Designing a minibinder against a SocA-like Panacea domain

The target is an antitoxin SocA-like Panacea domain-containing protein from Bacteroidota, possibly a single domain of it. Its site combines aromatic-rich loops with polar and charged residues on neighboring helices.

Target sequence: MTTYDSTVVAKYLLALAYKKGIVLNVTKVQKLLFIAYGYFLARYNHVLLDEKPKAWPFGPVFPKTRKGVDFDKVIEVSDDSLKEIAGDPAVTEALNKIIDNYAPFSATQLSDWSHMPGSPWDKTTKETSFTWNQPIPNEYIKEYFSEIEI

Starting binder, 93 residues: MSRAYARRAFRRFYERARALAASGDYRALRRLIRQFIREMLRENPSRDELLEQFEEQLFDFAEASEGDPEEFDAVARIMWEFFRVFLEIRREQ

A model of the two together, with the target as the first chain:
């Protein structure tokens, strides 16, 4: 299984959403990417994105994806930059499911969810040595997503 | 509320917020944040749309400062106080 550039995964998520007629902003993209990251850890024991999610005040984020994504431009699934990831059926199936199930939630609902007691973000921010932008341990993410159904 | 108007309003707020955070006057910072959120809710009654727009703006500043730990910490402080004040206002409704 492939570990992709985090920006490529973000672009593919946006392209799949666009194909469904769904517009995602930067904040929703971050939350859906985190769900995808956790899903692959729990289901496949695999790191999907080449960037660890960081603990920010508004929840888990992948900071580099903002730099590489132009939310004012449409990117389609046929774009040459997506050729490799679009040929990965495990990623395509997972991202479509995540969009269908979680894109309907509001920014507030997704933020509240990411802050819930026992979440990977919550456990990370309660560590004695915690500082903002600290990576969220894959161990916390895998454990959490192993106990829930996507 | 137009995206351009929200962006300009947020920039003015952020400049003031950074000054208060730098001076360590967190009570004044929280008061500024509360005033800003209440003003913006008058212009746009949807709390979810407001949060989304300001999350995007704060995200942009935080991403731009990630390589500078001191700058990032300042932005993160504003984000955290913003989030807390927003929750307080939501509970008052």
């Amino acid at each position: 299984m492939t570990t992709y550039d985090s920006t490529v995964v973000a672009k593919y998520l946006l392209a799949l959403a666009y194909k469904k007629g769904i517009v995602l902003n930067v904040t929703k993209v971050q939350k859906l990417l985190f769900i995808a990251y956790g899903y692959f850890l729990a289901r496949y024991n695999h790191v999907l994105l080449d960037e660890k999610p960081k603990a920010w005040p508004f929840g888990p984020v992948f900071p580099k994806t903002r730099k590489g994504v132009d939310f004012d431009k449409v990117i389609e699934v046929s774009d040459d930059s997506l050729k490799e990831i679009a040929g990965d059926p495990a990623v395509t199936e997972a991202l479509n499911k995540i969009i269908d199930n979680y894109a309907p939630f509001s920014a507030t609902q997704l933020s509240d969810w990411s802050h819930m007691p026992g979440s990977p973000w919550d456990k990370t921010t309660k560590e004695t040595s915690f500082t903002w932008n600290q990576p969220i341990p894959n161990e916390y993410i895998k454990e959490y997503f192993s106990e829930i159904e996507i | 509320m137009s995206r351009a108007y929200a962006r300009r309003a947020f920039r003015r707020f952020y400049e003031r917020a950074r000054a208060l955070a730098a001076s360590g006057d967190y009570r004044a910072l929280r008061r500024l944040i509360r005033q800003f959120i209440r003003e913006m809710l008058r212009e746009n009654p949807s709390r979810d749309e407001l949060l989304e727009q300001f999350e995007e703006q704060l995200f942009d500043f935080a991403e731009a400062s990630e390589g500078d730990p001191e700058e990032f910490d300042a932005v993160a402080r504003i984000m955290w106080e913003f989030f807390r004040v927003f929750l307080e206002i939501r509970r008052e409704q």

All structures here are modeled, so every effect on binding is a prediction rather than a measurement. Each round tests a mutation against the working design, the best so far, which changes only when a mutation is kept.

Problem: Binder Arg3, in helix 1, has no lasting contact with the target. What does R3K do?

Solution: Predicted binding stays about the same. Lysine also makes no steady contact and preserves the charge.

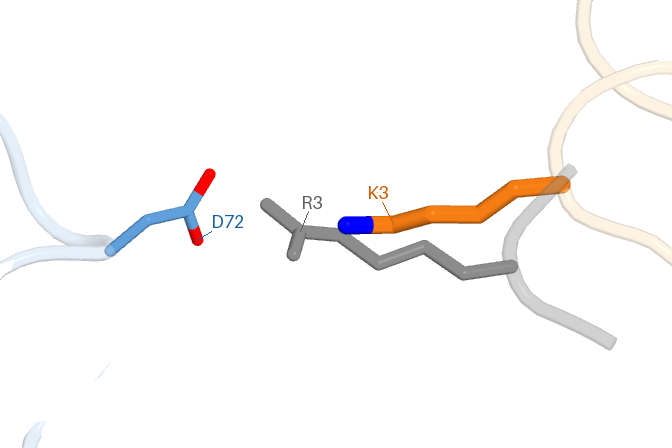
R3K with target Asp72, showing the old side chain in gray, the new in orange and target residues in blue. Each close-up shows one of several predicted models, with close polar atoms joined by dashes; only those that persist from model to model count as bonds in the text.

Problem: Binder Glu66, in helix 3, touches target Pro63 and hydrogen-bonds to Asn133. How does E66K fare?

Solution: It is predicted to bind worse. Lysine holds neither partner, and binder Glu52 loses its hydrogen bond to target Asn25, losses that probably explain the decline.

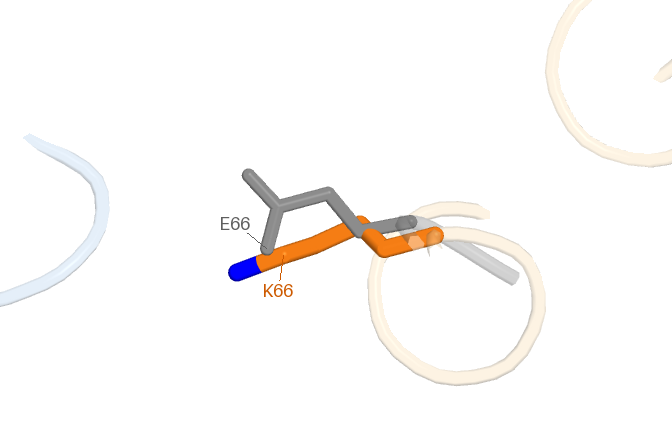
E66K, with the old binder overlaid on the new pose.

Problem: Binder Asp48, in helix 3, hydrogen-bonds to target Ser106 and Thr108. What follows from D48E?

Solution: The calculation has no real preference. Glutamate gives up Ser106 but bonds to both the side chain and backbone of Thr108, apparently an even trade.

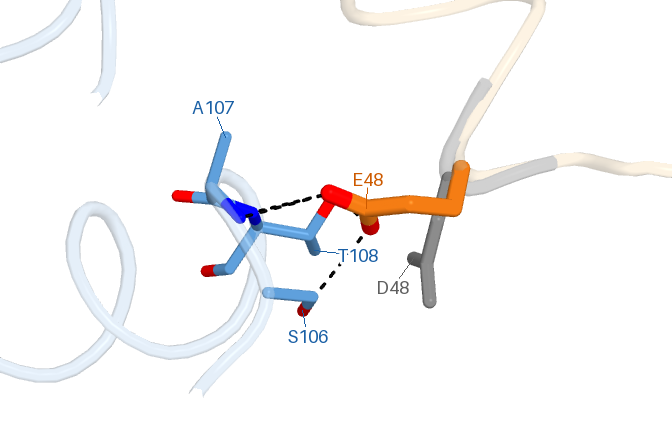
D48E with target Ser106, Ala107 and Thr108.

Problem: Binder Glu63, in helix 3, lies against target Arg66 and Lys67. What happens with E63R?

Solution: The prediction hardly moves. Arginine retains both neighbors and hydrogen-bonds to the backbone of target Pro63, but repulsion from Lys67 may cancel that gain.

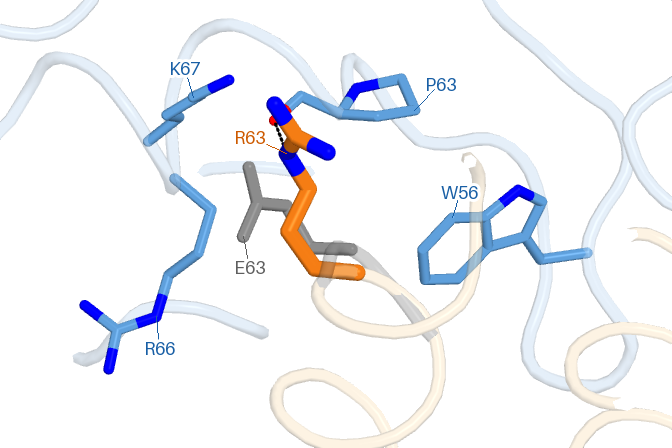
E63R with target Trp56, Pro63, Arg66 and Lys67.

Problem: Binder Arg90, in helix 4, touches target Thr108 and forms a salt bridge with Asp112. What does R90W do?

Solution: It is predicted to bind about as well. Tryptophan still meets Thr108, and binder Arg91 takes over the salt bridge, which likely compensates.

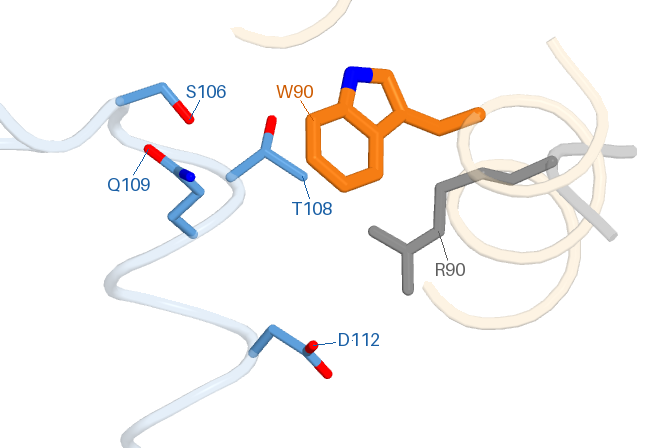
R90W with target Ser106, Thr108, Gln109 and Asp112.

Problem: Binder Glu56, in helix 3, rests against target Val26. How does E56R compare?

Solution: Predicted binding is essentially unchanged. Arginine pairs with target Asp72, and a backbone hydrogen bond forms with Arg66. Binder Glu66 loses its contacts, perhaps offsetting these gains.

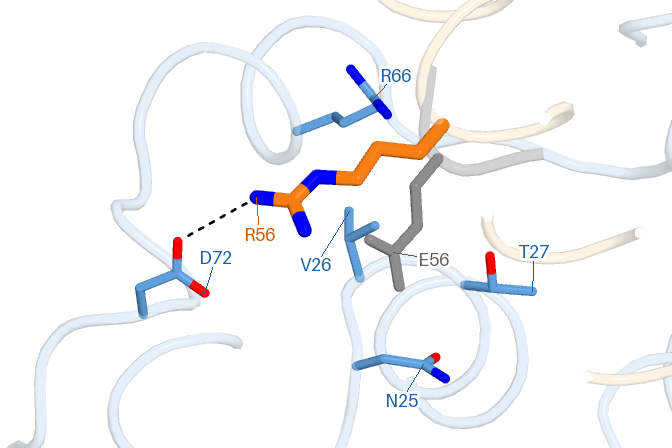
E56R with target Val26, Arg66 and Asp72.

Problem: Binder Phe72, in helix 4, nestles against target Trp56, Trp132 and Asn133. What comes of F72Q?

Solution: It is predicted to bind far worse. No reliable bound arrangement emerges, so new contacts cannot be described. Polar glutamine presumably cannot replace an aromatic ring against the tryptophans.

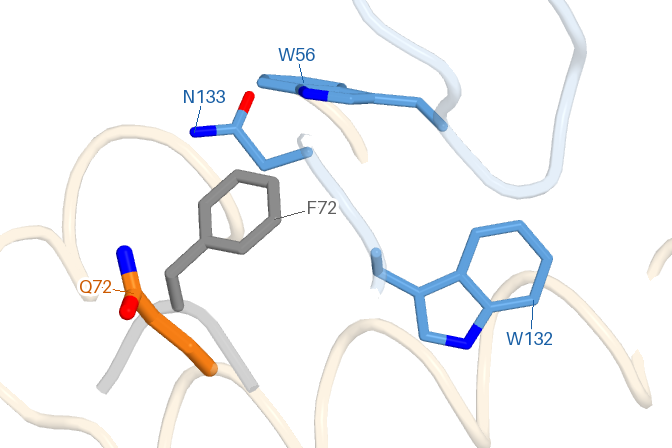
F72Q with target Trp56, Trp132 and Asn133.

Problem: Binder Ala76, in helix 4, sits against target Pro57 and Trp132. What does A76E do?

Solution: The calculation strongly disfavors it and cannot place the binder with confidence. A longer, charged side chain probably fits poorly against these nonpolar rings.

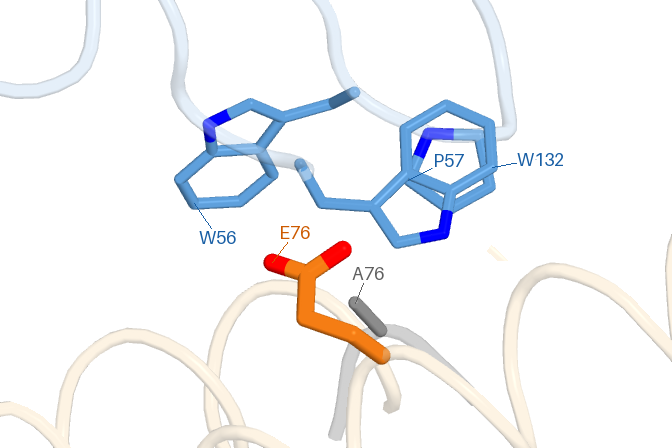
A76E with target Trp56, Pro57 and Trp132.

Problem: Binder Ala76 offers target Pro57 and Trp132 a methyl group. What happens when A76G removes it?

Solution: This is predicted to weaken binding greatly, and the binder's placement becomes uncertain. Glycine likely sacrifices snug packing and loosens the helix.

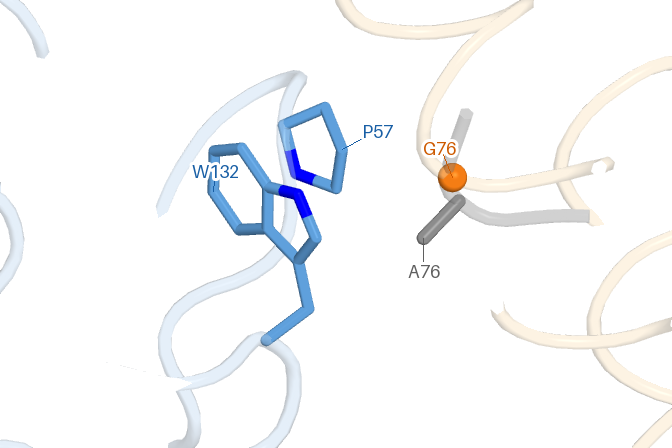
A76G with target Pro57 and Trp132.

Problem: Binder Asp48 bonds to the hydroxyl-bearing target residues Ser106 and Thr108. How does D48I fare?

Solution: It is disfavored by the calculation. Isoleucine makes no steady contact, and binder Leu51 and Glu52 lose contacts too. The missing hydrogen bonds may have anchored this end of the helix.

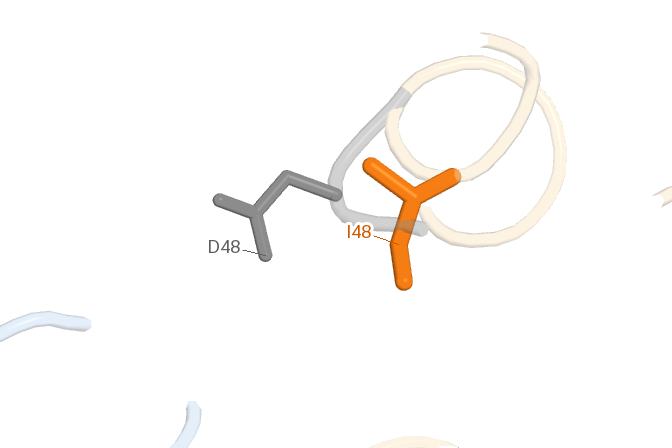
D48I, with the old binder overlaid on the new pose.

Problem: Binder Ala76 meets target Pro57 and Trp132 from within a helix. What follows from A76P?

Solution: The design is predicted to bind much worse, with no trustworthy model of the complex. Proline lacks a backbone hydrogen-bond donor and may distort helix 4. Together, the substitutions suggest a need for a small, nonpolar, helix-friendly side chain.

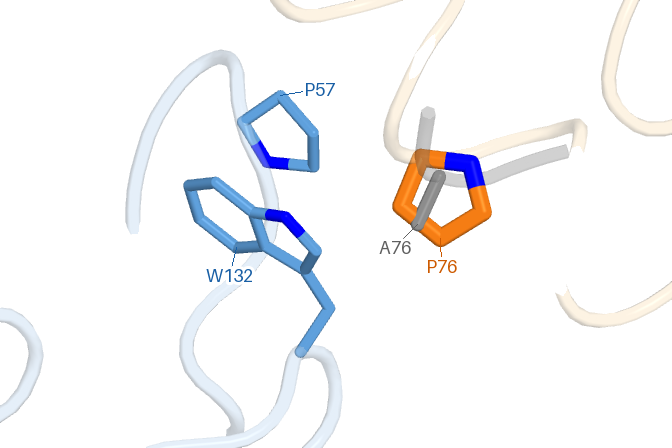
A76P with target Pro57 and Trp132.

Problem: Binder Asp48 presents a short carboxylate to target Ser106 and Thr108. What does D48Y do?

Solution: It is predicted to weaken binding. Tyrosine leans on Thr108 but hydrogen-bonds to neither residue. As with isoleucine, bulk seems a poor substitute for an acidic group.

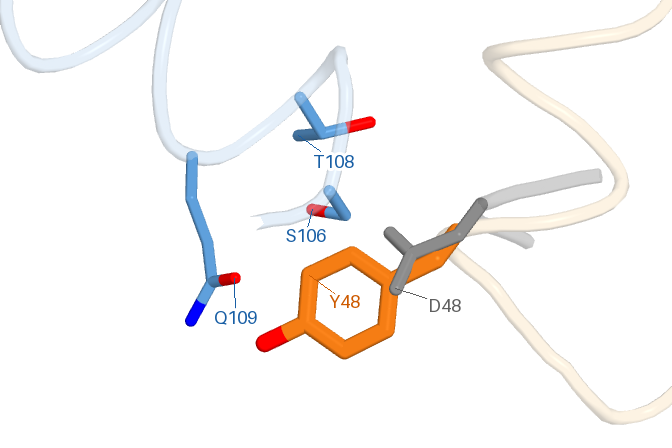
D48Y with target Ser106, Thr108 and Gln109.

Problem: Binder Phe83, in helix 4, contacts target Phe58 and His115. How does F83W compare?

Solution: It is predicted to bind better and is kept. Tryptophan retains both partners and also reaches target Ser111, so the larger ring probably fills this spot more fully.

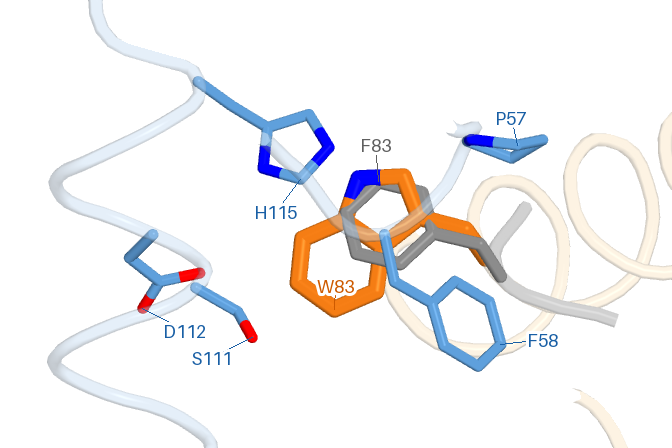
F83W with target Phe58, Ser111 and His115.

Problem: Binder Glu55, in helix 3, touches target Thr27 and Phe58 and forms a salt bridge with Lys31. What comes of E55D?

Solution: The calculation finds little difference, so Glu55 stays. Aspartate trades Lys31 for a hydrogen bond to Thr27 and a backbone hydrogen bond with target Arg66. Packing lost farther along the helix may balance any gain.

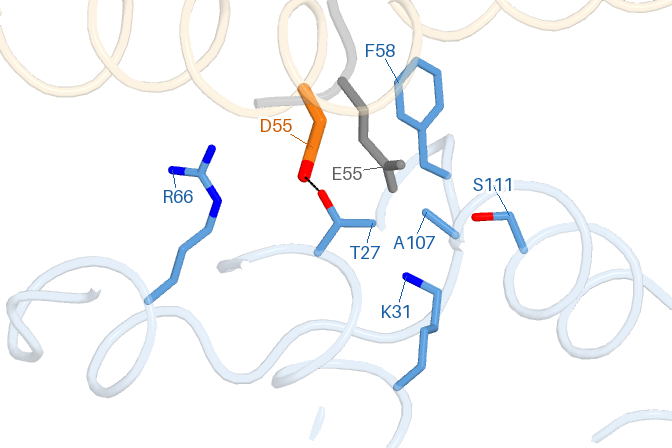
E55D with target Thr27, Lys31, Phe58 and Arg66.

Problem: Binder Tyr14, in helix 1, has no persistent target partner. What happens with Y14I?

Solution: Predicted binding holds level. Isoleucine finds no partner either, consistent with a position outside the interface.

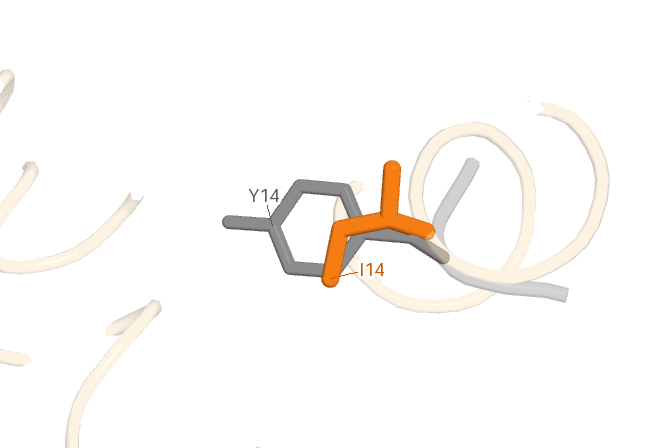
Y14I, with no target residue near enough to draw.

Problem: Binder Leu58, in helix 3, lies against the target's Phe58. What does L58F do?

Solution: The calculation favors it, and it joins F83W in the working design. The two phenylalanines now meet, while binder Asp48 and Glu55 gain hydrogen bonds to target Ser106 and Thr27, respectively. Aromatic packing may seat the helix better.

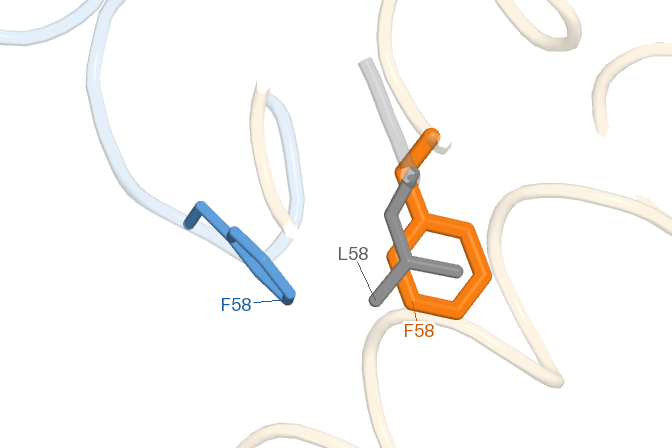
L58F with target Phe58.

Problem: With L58F in place, binder Glu55 hydrogen-bonds to target Thr27 and touches target Phe58. How does E55D fare here?

Solution: It is predicted to strengthen binding and is kept. Aspartate preserves those interactions and adds a salt bridge and a backbone hydrogen bond with target Arg66, which releases binder Asp60. Binder Glu63 also pairs with target Lys67. This mutation was neutral before L58F, so its benefit appears to depend on that neighbor.

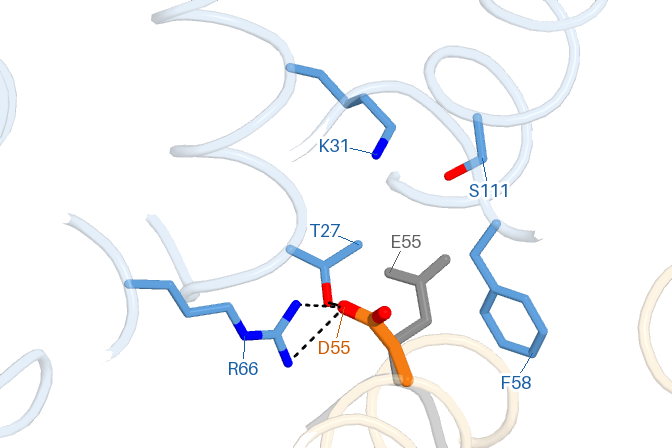
E55D with target Thr27, Lys31, Phe58 and Arg66.

Problem: Binder Asp55 bonds to target Thr27 and Arg66 and touches target Phe58. What follows from D55F?

Solution: It is predicted to bind worse, so aspartate remains. Phenylalanine spreads across target Val26, Thr27, Gln30, Phe58 and Val61, but this packing apparently cannot repay the lost hydrogen bonds and salt bridge.

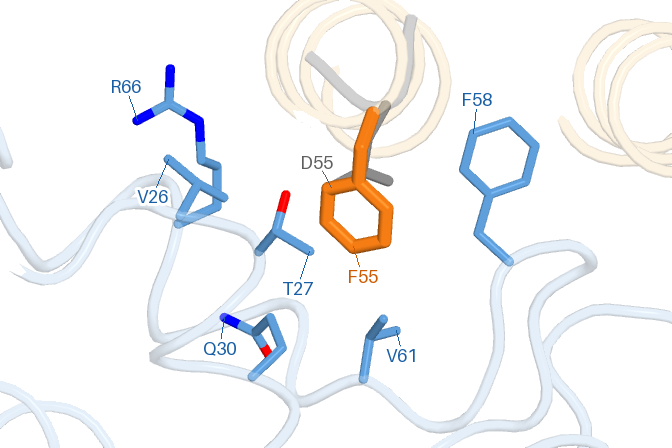
D55F with target Val26, Thr27, Gln30, Phe58, Val61 and Arg66.

The best design overall carries E55D/L58F/F83W. It is predicted to bind far better than the start, and its interface is modeled with confidence.

Final sequence: MSRAYARRAFRRFYERARALAASGDYRALRRLIRQFIREMLRENPSRDELLEQFDEQFFDFAEASEGDPEEFDAVARIMWEFWRVFLEIRREQ

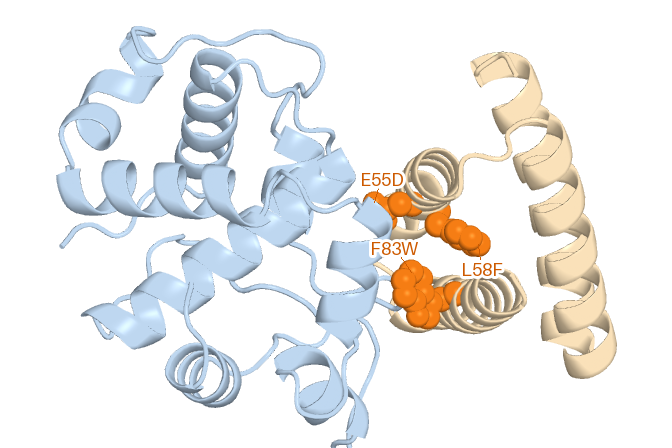
The final complex, with the target pale blue, the binder pale orange and the mutated side chains as orange spheres.

The predictions favor a binder whose helices 3 and 4 cover the target's aromatic loops with closely fitted nonpolar side chains. Binder Phe72 meets target Trp56 and Trp132, while binder Phe58 and Trp83 both meet target Phe58. Binder Ala76 supplies a small side chain against target Pro57 and Trp132. Binder Met79 and Trp80 line this surface too, though neither is varied.

Around that core, the predictions favor acidic binder residues: aspartate or glutamate at 48 for target Thr108, and aspartate at 55, alongside L58F, for target Thr27 and Arg66. Binder positions 56, 63 and 90 tolerate the substitutions tried. The calculation argues against glutamine at binder position 72, against glutamate, glycine or proline at 76, against lysine at 66, and against trading the carboxylates at 48 and 55 for hydrophobic bulk.